# Fitting a nanobody to a glyoxalase-family protein

How can one binder satisfy exposed backbone, greasy side chains and charges of both signs? That is the problem posed by this site on a Bacteroidota glyoxalase/bleomycin resistance protein/dioxygenase. All structures and binding changes below are computed, and none has been confirmed by measurement.

Target: MKAIDIIMLPVKDRQQAKKFYLKLGFQIVLEAKDPHGEDWIQMGFPGHSTTISLAGFQGLICETEDIEKEIKQLKIDGIEVGKIDDTPWGRFAWLKDLDGNSVCLRQIVEKDFNTVF

Starting nanobody: QVQLVESGGGLVQPGGSLRLSCAASGFTIGYFDMYWVRQAPGKGPEWLSHMKRLSDSTKYTDSVKGRFTISRDNAKNTLYLQMNSLKPDDTAVYYCVADHYYIEGGDYWGQGTQVTVSS

Co-folded model of the target and the binder:
């Protein structure tokens, strides 16, 4: 794993929590609806890669360069990992820690222009 | 709500220059992979340039390398394409594209700006 990209924070009211974190100096990274109509409110600080998401659960979304290699090593170490979910913008696999907190491995799939990049 | 608005297109003579702008709202541009894409009449989309999220790393397709420069102004939440040494073959509609990694869904596209290179 390379980085913690997103820290999922459980909140009761996403719009009120947004206002609170704006007062702390967070900026909106993304505010949109997901395909199921749920709010996605992601916030962070200028110039820094780690962000928070105001969510209904707690967990981590961690970046990996090679999700298949990472899962293979985790399974060798005795860690259960869910199936890879392939999407147009990335590859995702979920696991749980010993206390039931979610950990997501995410491999970002960049656009391929030509072989000369 | 997410929106991308391109501007700066127009008619220019061969050898001329244009600077395209893409103003973003509803998201912070520096957290996204940003692209310039063009579509000429009767052709499929051509992905021209990439500005990588959270860095200054850039990539260009061969047809524009050395002539076009992608840049980003995080304070203005705006992406740019400086186009120099323009050729008739550069005639197209130019789109700004943001790659959204955080929730399920496709890329965000602007409405495009027309660039015409003609004598």
């Amino acid at each position: 794993m390379k980085a913690i990209d997103i820290i999922m924070l459980p909140v009761k009211d996403r719009q009120q929590a947004k206002k609170f974190y704006l007062k702390l100096g967070f900026q909106i990274v993304l505010e949109a609806k997901d395909p199921h109509g749920e709010d996605w409110i992601q916030m962070g600080f200028p110039g820094h890669s780690t962000t928070i998401s105001l969510a209904g659960f707690q967990g981590l979304i961690c970046e990996t360069e090679d999700i298949e290699k990472e899962i293979k090593q985790l399974k060798i170490d005795g860690i259960e990992v869910g199936k890879i979910d392939d999407t147009p913008w990335g590859r995702f696999a979920w696991l749980k820690d010993l206390d039931g907190n979610s950990v997501c491995l995410r491999q970002i799939v960049e656009k391929d222009f030509n072989t000369v990049f | 709500q997410v929106q991308l608005v391109e501007s700066g297109g127009g008619l220019v003579q061969p050898g001329g220059s244009l600077r395209l702008s893409c103003a973003a709202s509803g998201f912070t541009i520096g957290y996204f992979d940003m692209y310039w894409v063009r579509q000429a009449p009767g052709k499929g989309p051509e992905w021209l340039s990439h500005m990588k999220r959270l860095s200054d790393s850039t990539k260009y397709t061969d047809s524009v390398k050395g002539r076009f420069t992608i840049s980003r102004d995080n304070a203005k939440n705006t992406l740019y394409l400086q186009m120099n040494s323009l050729k008739p073959d550069d005639t197209a509609v130019y789109y700004c594209v943001a790659d959204h990694y955080y929730i399920e869904g496709g890329d965000y596209w602007g409405q495009g700006t027309q660039v015409t290179v003609s004598s």

Numbering is sequential along each chain, and residues are the nanobody's unless assigned to the target. Each mutant is compared with its parent, the best design so far.

## 1. R53K/H100N/I103K

Is it true that R53K/H100N/I103K would leave binding unaffected?

Prediction: No, binding would drop.

In the parent, Arg53 in CDR2 forms salt bridges with target Asp5 and Glu63. In CDR3, His100 grazes target Leu30, and Ile103 rests against target Asp34 and Trp40. The mutant cannot be placed reliably, and no single edit can be blamed.

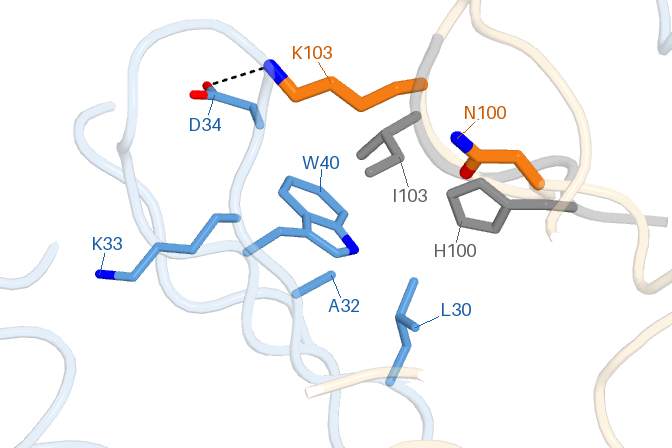
I103K and H100N near target Leu30, Asp34 and Trp40, with old side chains gray, new ones orange and target residues blue. Here and below, any dashes link polar atoms that lie close in one sampled model; the description keeps to bonds found in a majority of the models.

## 2. T28Y

Does the T28Y mutant still hold onto the target as well as before?

Prediction: No, it holds on less well.

Thr28 in CDR1 hydrogen-bonds to the backbone of target Ile28 and pairs backbone to backbone with target Val29. The mutant's pose is uncertain, but tyrosine may be too bulky beside this strand.

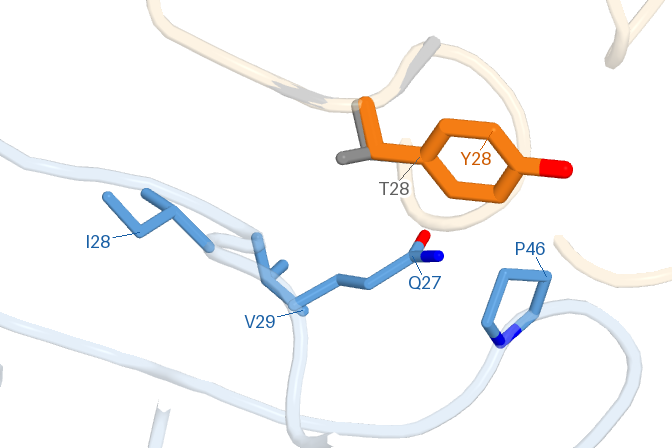
T28Y beside target Ile28 and Val29.

## 3. L54F/H100F/D107L

What is the expected affinity change for L54F/H100F/D107L?

Prediction: An increase. This mutant becomes the parent.

Phe54 in CDR2 keeps leucine's contact with target Ser49, while Phe100 packs against target Leu30, which histidine only brushed. Leu107 in CDR3 trades a salt bridge with target Lys111 for glancing contacts with that residue and target Trp89. Nearby, Tyr102 gains target Phe92 and Glu104 leaves target Pro35. Added nonpolar surface may explain the gain, though the edits cannot be credited separately.

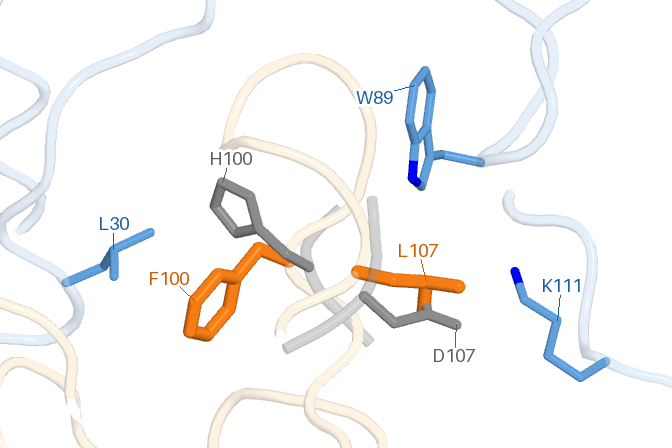
D107L and H100F with target Leu30, Trp89 and Lys111.

## 4. Y102W/E104M/L107Q

Would Y102W/E104M/L107Q leave binding unaffected?

Prediction: No, binding would fall.

Tyr102 touches target Thr87 and Phe92, whereas tryptophan reaches a wider patch including target Ile6, Trp40 and Ile61. However, Met104 merely touches target Ala32, giving up glutamate's hydrogen bond to target Gln42 and salt bridge to target Arg106. Gln107 skims target Lys111, whose salt bridge with Asp99 disappears. The polar losses may outweigh the new packing.

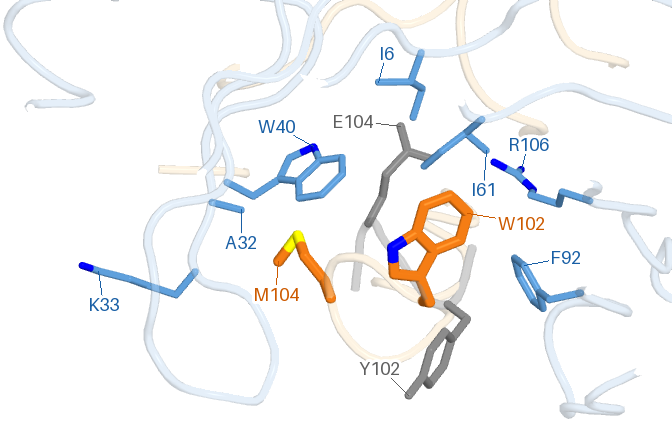
Y102W and E104M among target Ala32, Trp40, Phe92 and Arg106.

## 5. G30E/I103L

Does G30E/I103L hold on as well as the parent?

Prediction: Yes, about as well. The parent stays.

Gly30 in CDR1 has no steady partner, while glutamate hydrogen-bonds to the backbone of target Gly47. Leu103 keeps target Trp40 but exchanges target Ile61 and Phe92 for Leu30 and Asp34. Tyr31 and Phe54 also gain contacts, so more contacts need not mean a better design.

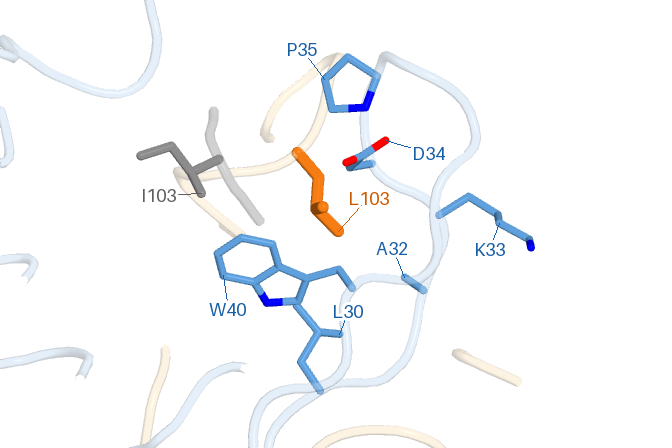
I103L near target Leu30, Asp34 and Trp40, with the parent overlaid on the mutant's pose.

## 6. E104W

What affinity change is expected for E104W?

Prediction: A large decrease.

Tryptophan cannot reproduce Glu104's salt bridge with target Arg106, and it may crowd the space beside target Trp40 and Gln42. The mutant has no dependable pose to confirm this, although the decline in the Met104 mutant also fits a preference for glutamate.

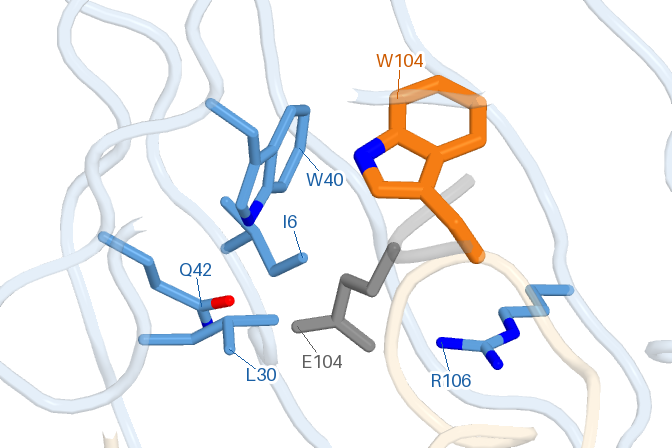
E104W with target Trp40, Gln42 and Arg106.

## 7. R53G

Is it true that R53G would leave binding unaffected?

Prediction: No, binding would drop sharply.

The parent's Arg53 pairs with target Glu63, despite the nearby positive charge of target Arg106. Glycine removes that pairing and may loosen CDR2. Both are plausible causes, but the mutant's placement is unresolved.

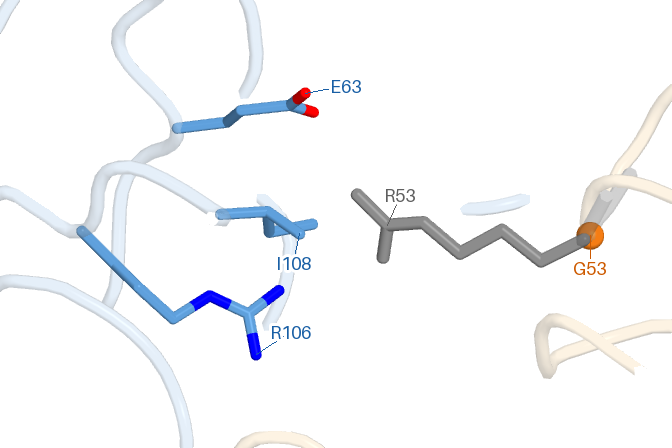
R53G near target Glu63, Arg106 and Ile108.

## 8. Y31L/Y102L

Does Y31L/Y102L still hold on as well as before?

Prediction: No, it holds on far less well.

Tyr31 in CDR1 lies against target Val29 and Thr51 and hydrogen-bonds to the backbone of target Phe45 and His48. Tyr102 meets target Thr87 and Phe92. Leucine offers neither ring nor hydroxyl, so either edit could be costly. No trustworthy pose emerges.

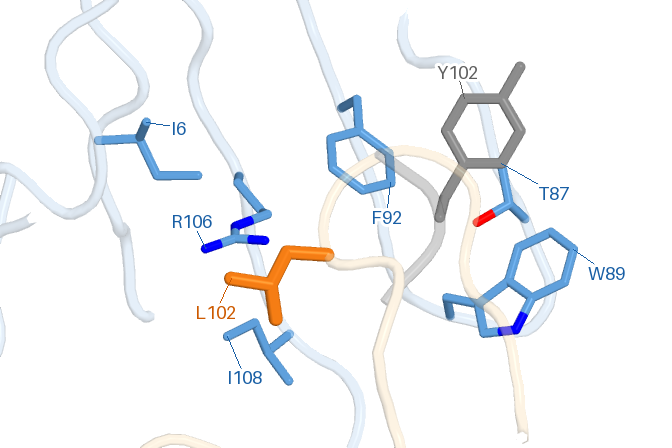
Y102L near target Thr87, Trp89 and Phe92, with the mutant overlaid on the parent's pose.

## 9. L107S

What is the expected affinity change for L107S?

Prediction: A decrease.

Leu107 only brushes target Trp89 and Lys111, and serine retains just the latter touch. Nonpolar bulk may help here, but such faint contacts do not really explain the loss.

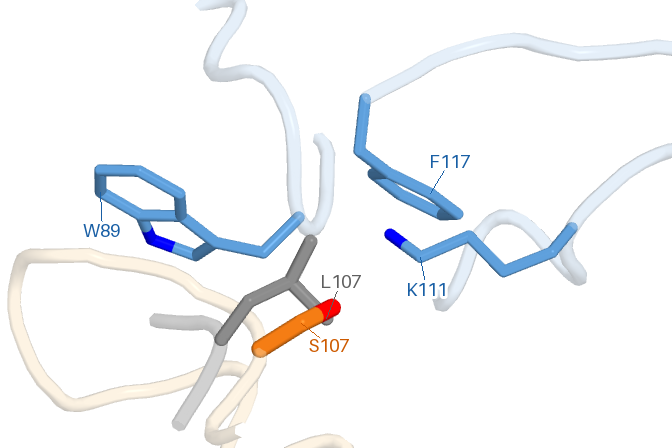
L107S with target Trp89, Lys111 and Phe117.

## 10. T28I/G30E

Would T28I/G30E leave binding unaffected?

Prediction: No, binding would rise. Both edits carry forward.

Ile28 gives up threonine's side-chain hydrogen bond but keeps the backbone pairing with target Val29 and now packs against it. Glu30 again bonds to the backbone of target Gly47. Elsewhere, Tyr35 gains a hydrogen bond to the backbone of target Lys111, while Gly26 loses one with target Glu31. Since G30E brings no net gain alongside I103L, Ile28 may matter more, but neither edit is tested alone.

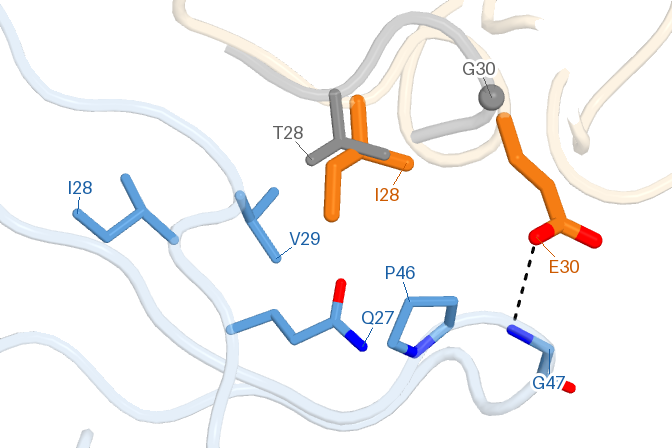
T28I and G30E beside target Ile28, Val29 and Gly47.

## 11. I28A/F54I

Does I28A/F54I hold on as well as its parent?

Prediction: No, its hold is much weaker.

Ala28 preserves the backbone pairing but no longer packs against target Val29. Phe54 spans target Gly47, His48 and Ser49, whereas isoleucine reaches only the last. Tyr35 and Trp47 also lose contacts with target Lys111. Both replacements may simply cover too little surface.

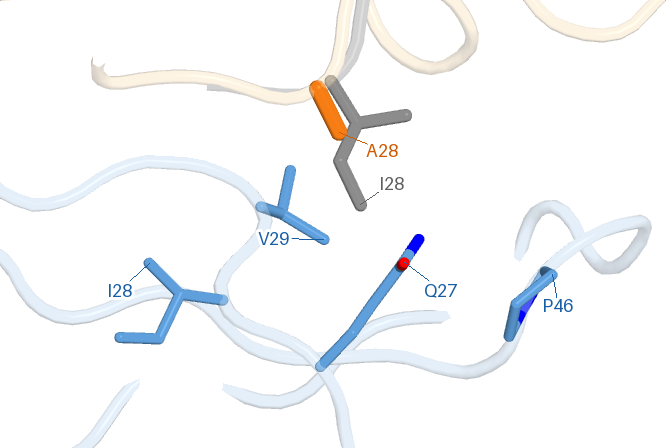
I28A beside target Ile28, Val29 and Pro46.

## 12. D99E/Y101K/L107E

What affinity change is expected for D99E/Y101K/L107E?

Prediction: A decrease.

Within CDR3, the salt bridge to target Lys111 passes from Asp99 to Glu107, leaving Glu99 hardly engaged. Lys101, like tyrosine, lies against target Trp89 and Ile108, and it hydrogen-bonds to the former's backbone. Framework Val37 and Trp109 both lose target Phe117. The relocated bridge apparently cannot make up for the other changes.

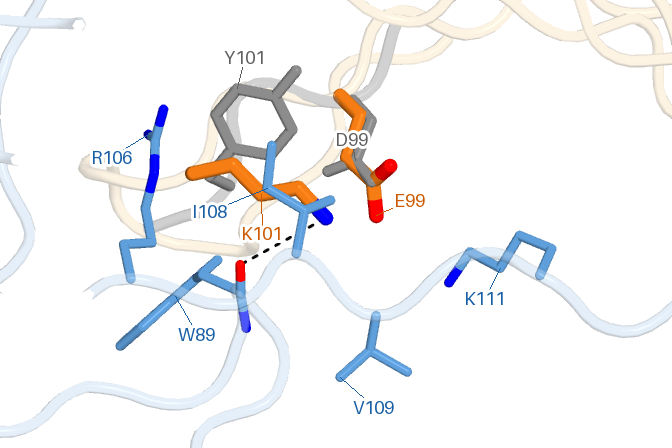
Y101K and D99E with target Trp89, Ile108 and Lys111.

## 13. H50Y/F54M

Is it true that H50Y/F54M would leave binding unaffected?

Prediction: No, binding would weaken.

Tyr50 in CDR2 keeps histidine's contacts with target Glu110 and Phe113. Met54 retains target His48 and Ser49 but loses target Gly47. As with Ile54, this suggests that a flat ring suits that loop, though Tyr50 could share the blame.

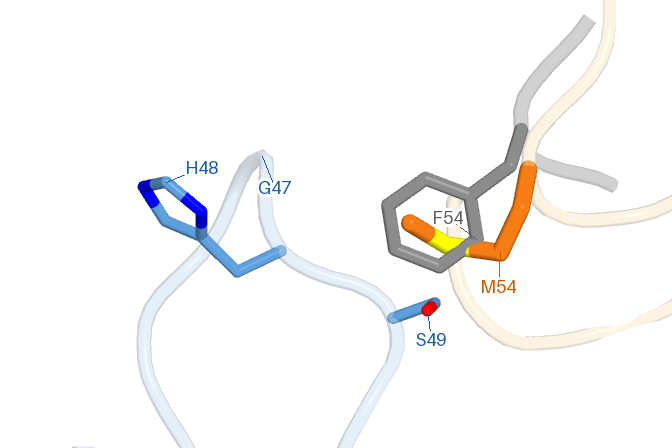
F54M against target Gly47, His48 and Ser49.

## 14. Y101K

Does Y101K alone hold on as well as the parent?

Prediction: No, it holds on far less well.

Tyr101 packs against target Trp89 and Ile108, and its backbone hydrogen-bonds to that tryptophan. Lysine only skims them and target Arg106, whose like charge may repel it. The milder loss in mutant 12 suggests that the accompanying edits there partly compensate.

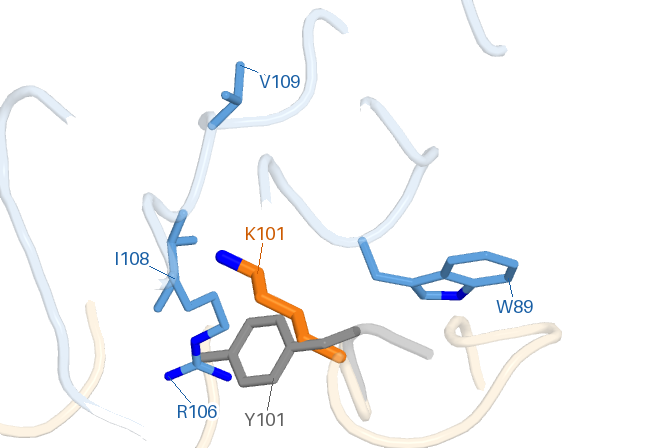
Y101K near target Trp89, Arg106 and Ile108.

## 15. Y102F

What is the expected affinity change for Y102F?

Prediction: An increase. This mutant becomes the parent.

Tyr102 now sits against target Pro35, Trp40 and Trp89, and phenylalanine keeps the same partners, so the contacts do not explain the gain. Perhaps removing the hydroxyl avoids the cost of burying a polar group among nonpolar rings.

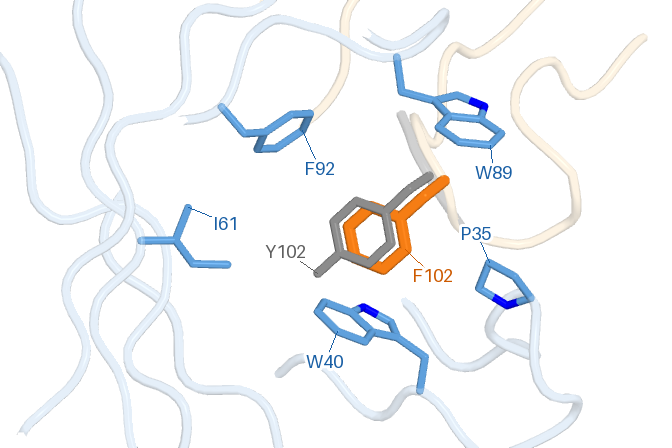
Y102F among target Pro35, Trp40 and Trp89.

## 16. Y101I

Would Y101I leave binding unaffected?

Prediction: No, binding would fall steeply.

Isoleucine leans on target Arg106, losing Tyr101's backbone hydrogen bond to target Trp89 and its packing against target Ile108. Gains elsewhere, including a salt bridge from Lys59 to target Glu110, do not compensate. With both lysine and isoleucine faring poorly, tyrosine's ring probably helps position CDR3.

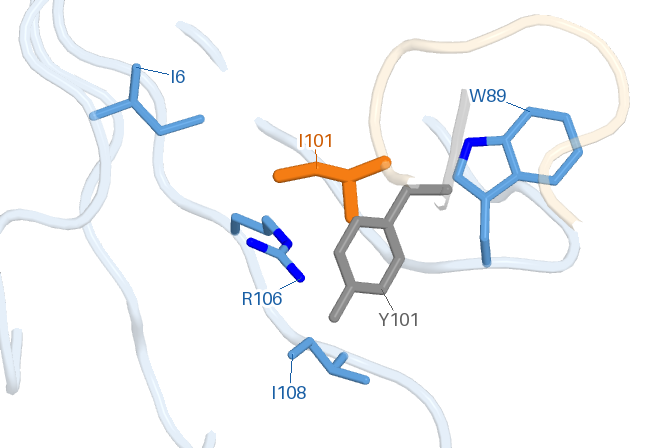
Y101I near target Trp89, Arg106 and Ile108.

## What this target wants

The best design is mutant 15, which carries T28I/G30E/L54F/H100F/Y102F/D107L. It is predicted to bind far better than the start, and its interface is modelled with confidence.

Final sequence: QVQLVESGGGLVQPGGSLRLSCAASGFIIEYFDMYWVRQAPGKGPEWLSHMKRFSDSTKYTDSVKGRFTISRDNAKNTLYLQMNSLKPDDTAVYYCVADFYFIEGGLYWGQGTQVTVSS

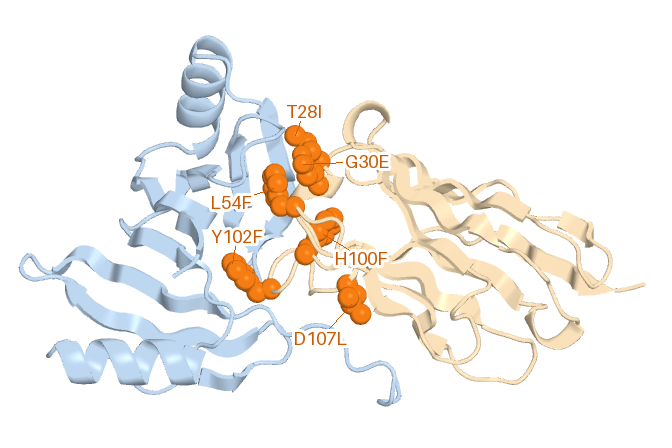
The final complex, with the target pale blue, the nanobody pale orange and side chains that differ from the start as orange spheres.

Along target Val29 and Leu30 and the target loop from Phe45 to Ser49, the predictions favor nonpolar packing combined with hydrogen bonds to backbone. Branched Ile28, Glu30 and the rings of Tyr31, Phe54 and Phe100 supply these, although the evidence comes mostly from combined edits.

Single edits give firmer guidance. The predictions favor Arg53 facing target Asp5 and Glu63, Tyr101 beside target Trp89 and Ile108, and a ring without a hydroxyl at position 102. They also favor Leu107 over serine and Glu104 over tryptophan, though the final model moves Glu104 to target Ala32 and Lys33, leaving its role uncertain. Toward the target's C-terminus, Asp99 pairs with target Lys111, while Tyr35, His50 and framework residues cover target Phe113 and Phe117.

The predictions disfavor tyrosine at position 28, shrinking positions 28 and 54 together, stripping the charge from 53 or 104, and replacing the ring at 101 with a charged or branched chain.